Researcher: The target is a DUF4248 domain-containing protein from Bacteroides stercorirosoris: MLFHPFSMKKSELALLYFPESTPAVGTNRLMRWVHSCPPLMEELEAAGYHRSQKLLMSRQVSLIIRHLGDP

The starting nanobody, numbered sequentially along its chain, is: QVQLQESGGGLEQAGDSLRLSCAASGLTVSTYGFGWFRQAPGKEREFVAYIARIFGLTYYTNSVKGRFTISRDNAKNTVYLQMNSLKPEDTAVYYCARKSKKILVSDAEGYDYWGQGTQVTVSS

Predicted starting complex, target first:
């Protein structure tokens, strides 16, 4: 799997999905959605994801978009 | 008026290849994500493949991974489903659809415009 060129903060990705929210509220909403999807969590964890991360690597961003769709 | 029109379906033998086309009018395919779904006789419609608006990211149901490829041609305003190594269990009406809601790509309720479908029949 090729790494995607855009790594970004969880808050940055969250604002793409939920542009009406604050960074904190949007991040909580996105991560709640992500954590409620077991197949996505399995792939994220296999790609080195940890819940304490602030920065998502490009592969992790790609996995989220593949399962949840475009922001 | 948004319209999606599938084409390219037909009768194939197991192991053959077939490419489906989904021509769009009233919208620009580069600005949306798209999905392919299929429905076999007596079964519920099921998710096949998704292509994201950004970076061409793709996602597939497990039964078609490695055999099917979803793609997009912005110049022709068309989404494609390349189906290789066809199996009898791939027999279905195939639908393309535009993603609209921010829910799972496999959830048909997330799509607001649907094509009329194209029949693919695969004999053994």
């Amino acid at each position: 799997m090729l790494f995607h060129p855009f790594s970004m903060k969880k808050s940055e990705l969250a604002l793409l999905y939920f542009p009406e929210s604050t960074p904190a509220v949007g991040t909580n909403r996105l991560m709640r959605w992500v954590h409620s999807c077991p197949p996505l969590m399995e792939e994220l964890e296999a790609a080195g994801y940890h819940r304490s991360q602030k920065l998502l690597m490009s592969r992790q961003v790609s996995l989220i978009i593949r399962h949840l769709g475009d922001p | 008026q948004v319209q999606l029109q599938e084409s390219g379906g037909g009768l194939e033998q197991a192991g053959d290849s077939l490419r489906l086309s989904c021509a769009a009018s009233g919208l620009t395919v580069s600005t949306y994500g798209f999905g392919w779904f299929r429905q076999a006789p007596g079964k519920e419609r099921e998710f096949v493949a998704y292509i994201a608006r950004i970076f061409g990211l793709t996602y597939y149901t497990n039964s078609v991974k490695g055999r099917f490829t979803i793609s997009r041609d912005n110049a022709k305003n068309t989404v494609y489903l390349q189906m290789n190594s066809l199996k009898p269990e791939d027999t279905a009406v195939y639908y393309c659809a535009r993603k609209s809601k921010k829910i799972l790509v496999s959830d048909a309720e997330g799509y607001d415009y649907w094509g009329q479908g194209t029949q693919v029949t695969v004999s053994s």

Modeller: All the structures and binding effects here are computed predictions, not measurements.

Researcher: The first trial is K99->Y/K102->A in the binder's CDR3, where neither lysine has reliably modelled contacts. Does it leave binding unchanged?

Modeller: No, predicted binding goes down. Neither design settles convincingly on the target, so contacts cannot say why. The starting design remains the template, meaning the best design so far.

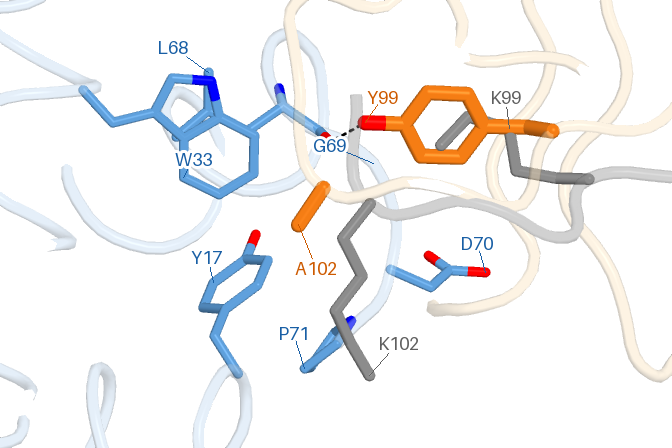
K99->Y/K102->A, with old side chains gray, new ones orange, and target residues, including Y17, W33 and D70, blue. Throughout, dashed lines are the polar contacts of just the one model drawn; the text counts only contacts that most of the models share.

Researcher: The CDR2 contacts are equally uncertain. Does Y50->F/R53->I/L57->K/T58->I there disrupt association with the target?

Modeller: Yes, association is predicted to suffer. There is still no dependable placement to explain it, and the template stays.

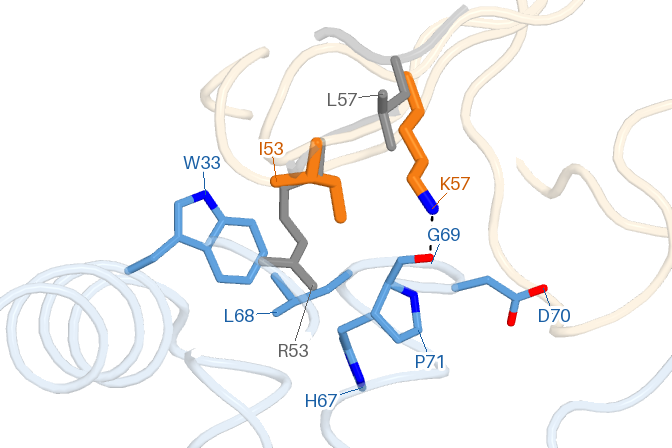
L57->K and R53->I with target W33, H67 and D70, the old binder laid onto the new pose.

Researcher: A52->R/F55->W/Y59->A/I103->N spans CDR2 and CDR3, again without known contacts. After these mutations, does binding go down?

Modeller: Yes, it goes down in the prediction, so they are dropped. The binder's position remains unresolved, and no single mutation can be blamed.

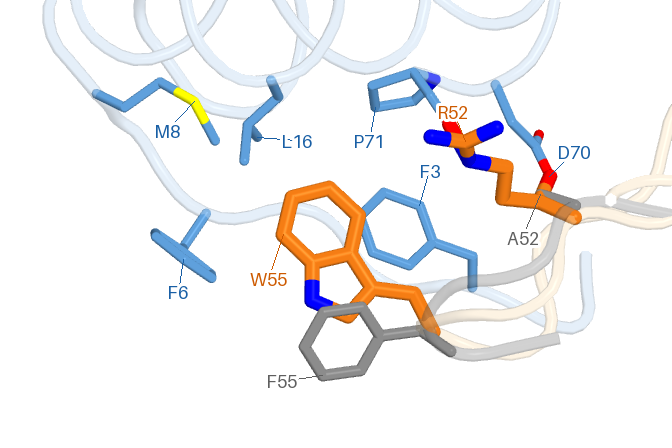
F55->W and A52->R with target F3, F6 and D70, the old binder laid onto the new pose.

Researcher: R53->K/L104->I makes conservative swaps in CDR2 and CDR3, at residues with no established partners. Should I prioritize it when choosing binders to make?

Modeller: Yes, predicted binding rises, and this becomes the template. The binder now has a credible placement. Its K53 rests against target D70 and hydrogen-bonds to it through the backbone, while its I104 grazes target W33, C37 and H67. Arginine could make the same backbone bond, so the gain may reflect a better fit of either loop.

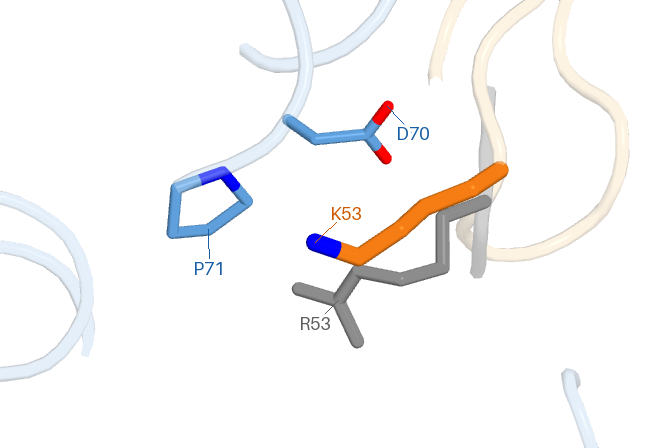
R53->K beside target D70 and P71.

Researcher: Binder L57 now lies against target S62, I65 and R66. Binder K102 touches target Y17, W33 and P71 and hydrogen-bonds to Y17's backbone. Could you tell me whether L57->I/K102->I makes a weaker binder?

Modeller: Yes, a weaker one is predicted, and the template stays. The placement becomes uncertain again. Losing the lysine's hydrogen bond may matter in this version of the loop, but the two mutations are not separated.

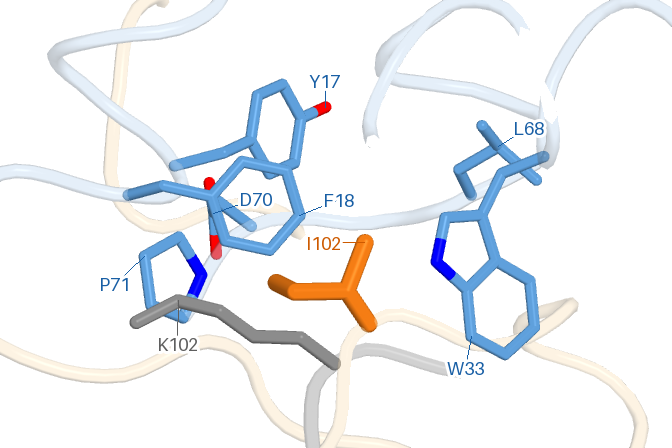
K102->I among target Y17, F18, W33 and L68.

Researcher: Binder Y50 touches target G69 and hydrogen-bonds to D70's backbone and side chain. Does Y50->H/K102->E, which also replaces the lysine beside target Y17, leave binding unchanged?

Modeller: No, computed binding goes down, so neither is kept. No reliable pose emerges. Glutamate cannot donate a hydrogen bond as lysine does, which may contribute, although the histidine could too.

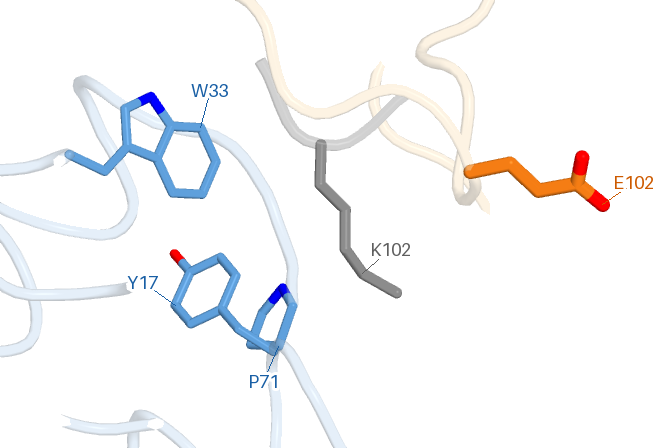
K102->E with target Y17, W33 and P71, the variant laid onto the earlier design's pose.

Researcher: Does Y50->N alone, replacing the tyrosine that meets target G69 and D70, disrupt association?

Modeller: No, predicted association is greatly promoted, and this becomes the template. Yet binder N50 has no lasting contact with the target, and binder F55 loses its contact with target I65. The contacts do not explain this gain.

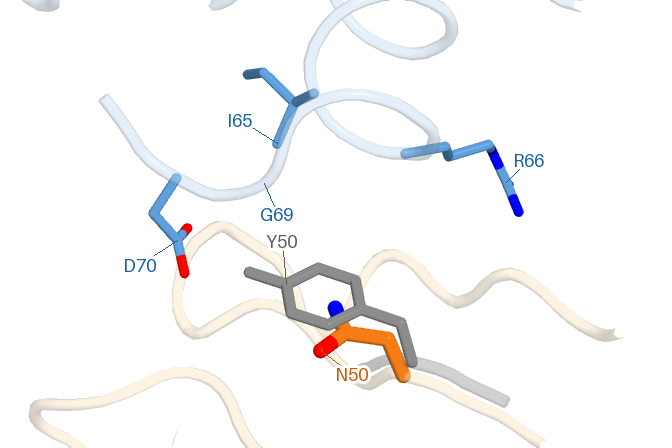
Y50->N near target I65, R66, G69 and D70.

Researcher: G33, in the binder's CDR1, only brushes target D70. After G33->S, does binding go down?

Modeller: Yes, it is predicted to, so glycine stays. Serine brushes D70 just as lightly. Perhaps the loop needs glycine's flexibility or small size, and the hydroxyl earns nothing in return.

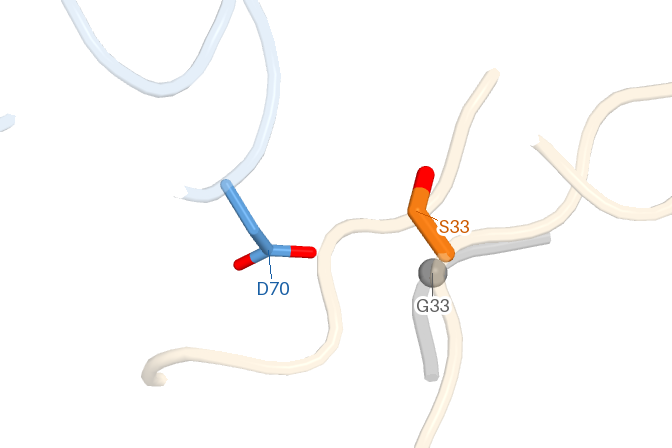
G33->S beside target D70.

Researcher: In this template, L57 still meets target S62, I65 and R66, while binder K102 bonds to target Y17's backbone and touches W33 and P71. Should I prioritize L57->I/K102->I here?

Modeller: No, deprioritize it; predicted binding falls sharply. The binder again has no trustworthy placement, so having N50 does not rescue this pair.

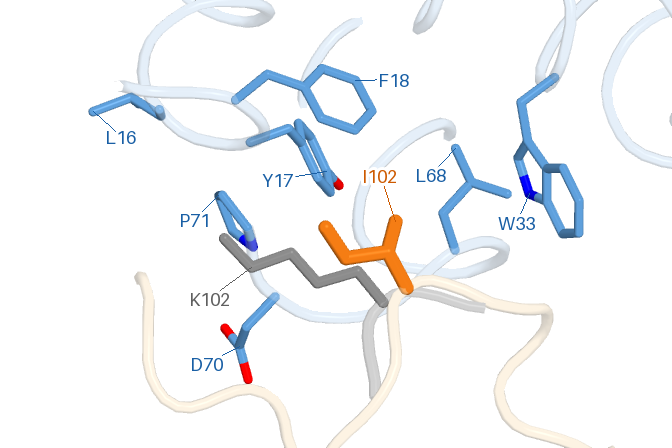
K102->I with target Y17, F18, W33, L68 and P71.

Researcher: Binder A52 grazes target I65 and D70, and binder F55 rests on target P5. Would A52->S/F55->G/L57->I/K102->G, which also changes the same leucine and lysine, make a weaker binder?

Modeller: Yes, far weaker by prediction, and the template stands. The new contacts cannot be assigned. Two glycines remove side chains that touched the target and may loosen both loops, but the blame cannot be divided among the mutations.

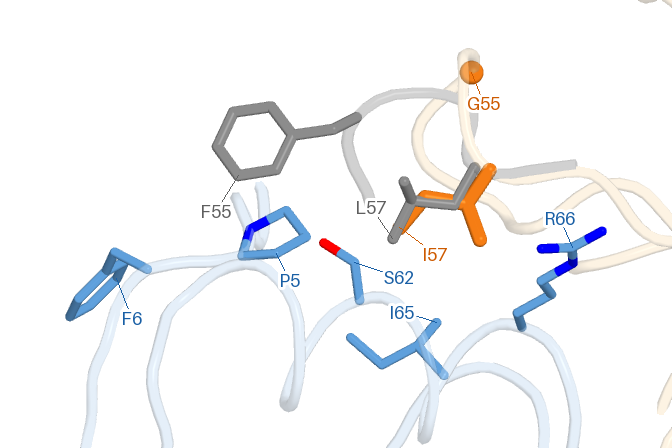
L57->I and F55->G near target P5, S62, I65 and R66.

Researcher: Binder T31 and N50 have no persistent partners. Its K102 holds target Y17, W33 and P71, and its I103 skims target W33 and L68. Does T31->D/N50->Y/K102->I/I103->G leave binding unchanged?

Modeller: No, predicted binding goes up, and all four enter the template. Binder I102 nestles among target Y17, F18, W33 and L68, an aromatic and aliphatic patch suited to a nonpolar side chain. Binder G103 forms a backbone-to-backbone hydrogen bond with target L68. The restored Y50 touches target G69 and bonds to D70, while binder D31 stays unengaged. Glycine may let the loop bend so that I102 fits, which would be consistent with the earlier losses when I102 sat beside I103, though this trial does not isolate that.

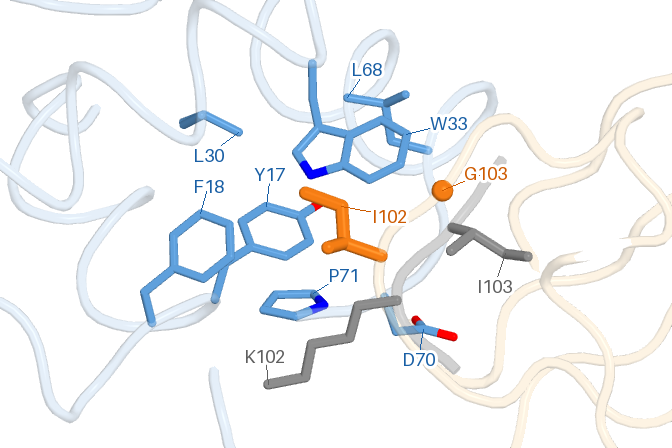
K102->I and I103->G among target Y17, F18, W33 and L68.

Researcher: With binder Y50 back on target G69 and D70, and binder A52 lightly touching target I65 and D70, does Y50->S/A52->M disrupt association?

Modeller: Yes, modelled association is severely disrupted, so the template stays. Binder S50 makes no stable contact, while M52 lies on target G69 and D70. Binder K53 and K99 gain hydrogen bonds to the backbones of target P71 and L68, respectively. However, binder L57 leaves target S62 and I65, and binder Y59 leaves target H67. The bulkier methionine may lever CDR2 off that helix, at a cost the new bonds do not repay, although serine could share the blame.

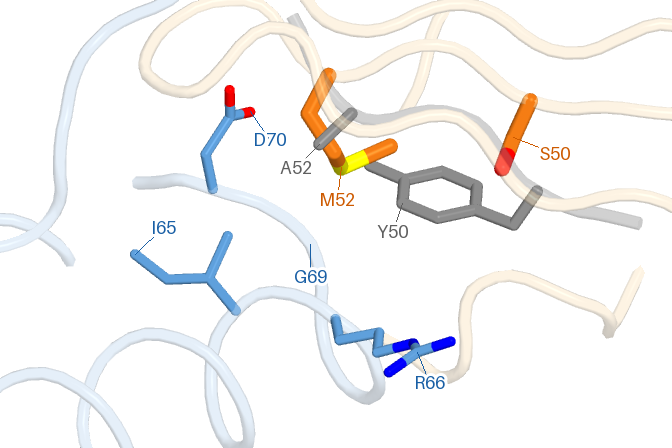
Y50->S/A52->M near target I65, R66, G69 and D70.

Researcher: Binder V105 sits against target H67 and L68, with a backbone-to-backbone hydrogen bond to H67. After V105->T, does binding go down?

Modeller: No, predicted binding stays about level, and the template keeps valine. Threonine preserves those contacts, probably because it has a similar branched shape, and adds a hydrogen bond to target R66's backbone. That bond may only repay the cost of taking the hydroxyl out of water.

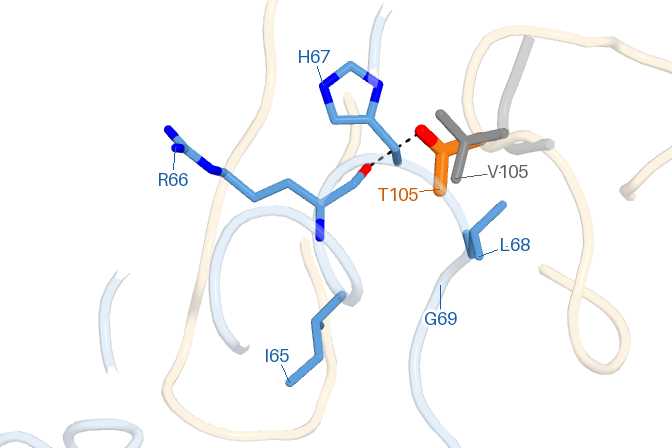
V105->T beside target R66, H67 and L68.

Researcher: Binder I102 occupies the patch around target F18 and W33, and binder G103 bonds to target L68. Should I prioritize I102->K/G103->I, which restores the original residues?

Modeller: No, deprioritize it; expected binding falls steeply. Binder K102 regains target Y17's backbone and touches W33 and P71, but misses F18 and L68. Binder I103 only skims target W33 and L68, without the backbone bond. Binder F55 recovers target I65, evidently to little avail. This reversal isolates I102 and G103 as a valuable pair, probably for their nonpolar contact and backbone bond together.

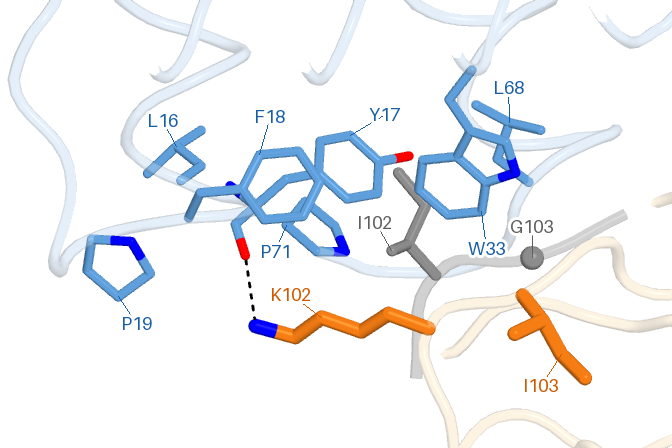
I102->K/G103->I among target Y17, F18, W33, L68 and P71.

Researcher: Binder F55 now covers target F3, H4 and P5, and binder L57 meets target S62, I65 and R66. I wonder whether F55->G/L57->I makes a weaker binder.

Modeller: Not weaker; it is predicted to be stronger, in fact, and becomes the template. I57 keeps leucine's partners, G55 only grazes target F3, and binder I54 gains contact with target P5. Removing the ring may let its neighbour settle closer, although the credit could belong to either mutation. Both appeared in the much weaker variant with A52->S/K102->G, so their company seems to matter.

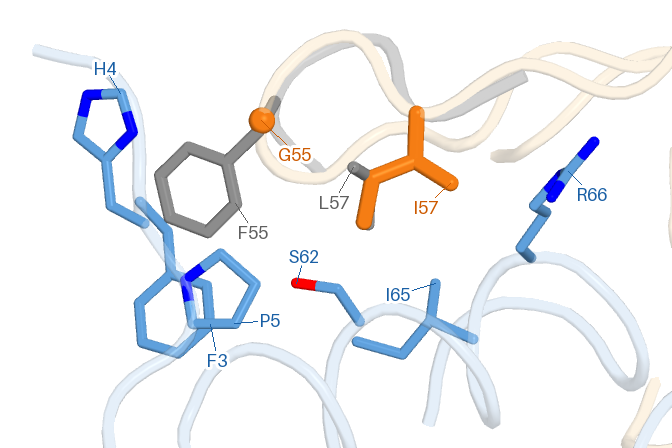
F55->G/L57->I near target F3, P5, S62, I65 and R66.

Researcher: In CDR3, I102 fills the target's aromatic patch, G103 and V105 bond to the backbones of target L68 and H67, and I104 leans on target C37. Does I102->G/G103->M/I104->V/V105->F leave binding unchanged?

Modeller: No, predicted binding drops a long way, and the template stays. The binder can no longer be placed with confidence. Stripping the side chain from 102 while adding bulk at 103 and 105 plausibly spoils the loop's fit, though the individual effects are unknown.

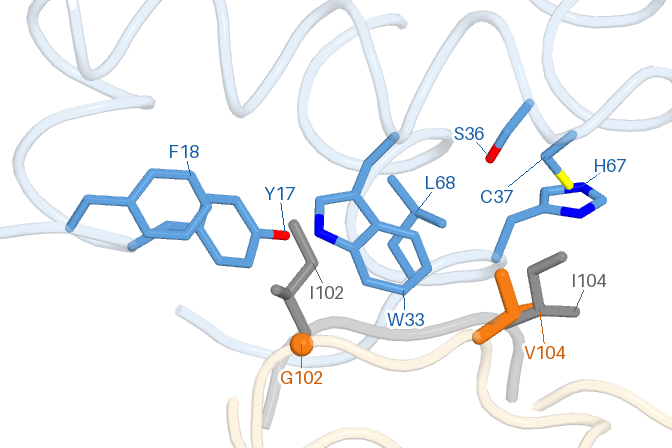
I102->G and I104->V with target Y17, F18, W33 and C37, the variant laid onto the earlier design's pose.

Researcher: Which design is best overall?

Modeller: The one carrying T31->D/R53->K/F55->G/L57->I/K102->I/I103->G/L104->I, predicted to bind far better than the start, with a confidently modelled interface: QVQLQESGGGLEQAGDSLRLSCAASGLTVSDYGFGWFRQAPGKEREFVAYIAKIGGITYYTNSVKGRFTISRDNAKNTVYLQMNSLKPEDTAVYYCARKSKIGIVSDAEGYDYWGQGTQVTVSS

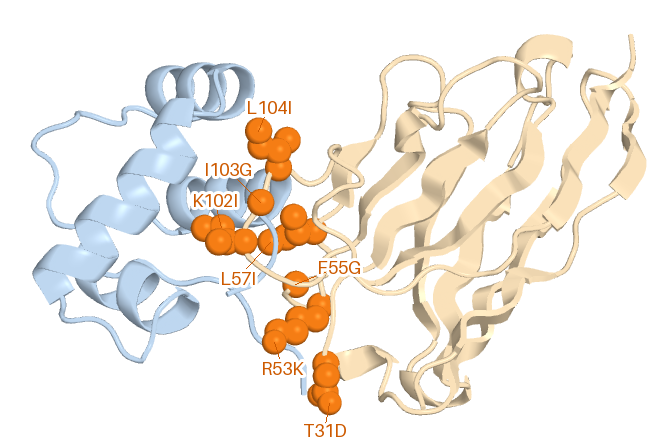
The whole final complex, with the target pale blue, the binder pale orange, and side chains that differ from the start as orange spheres.

Researcher: What does this target want from a binder?

Modeller: In CDR3, the predictions favor nonpolar I102 against target Y17, F18, W33 and L68, paired with glycine at 103. Binder G103 and V105 bond to the target backbone at L68 and H67, and binder I104 meets target C37. A small branched residue, valine or threonine, suits 105.

In CDR2, they favor K53 and I54 offering backbone hydrogen bonds to target D70, with I54 also covering target F3 and P5 and no ring needed at binder 55. Binder I57 and Y59 supply aliphatic and aromatic surface along the target helix from S62 to H67, and binder T58's backbone bonds to target R66. Binder Y50 reaches target D70, though asparagine fares much better in an earlier template.

They disfavor serine at binder 33, methionine at 52 together with serine at 50, and replacing the I102 and G103 pair. An extra hydrogen bond is not in itself a predicted gain, especially when close nonpolar contact is lost with it.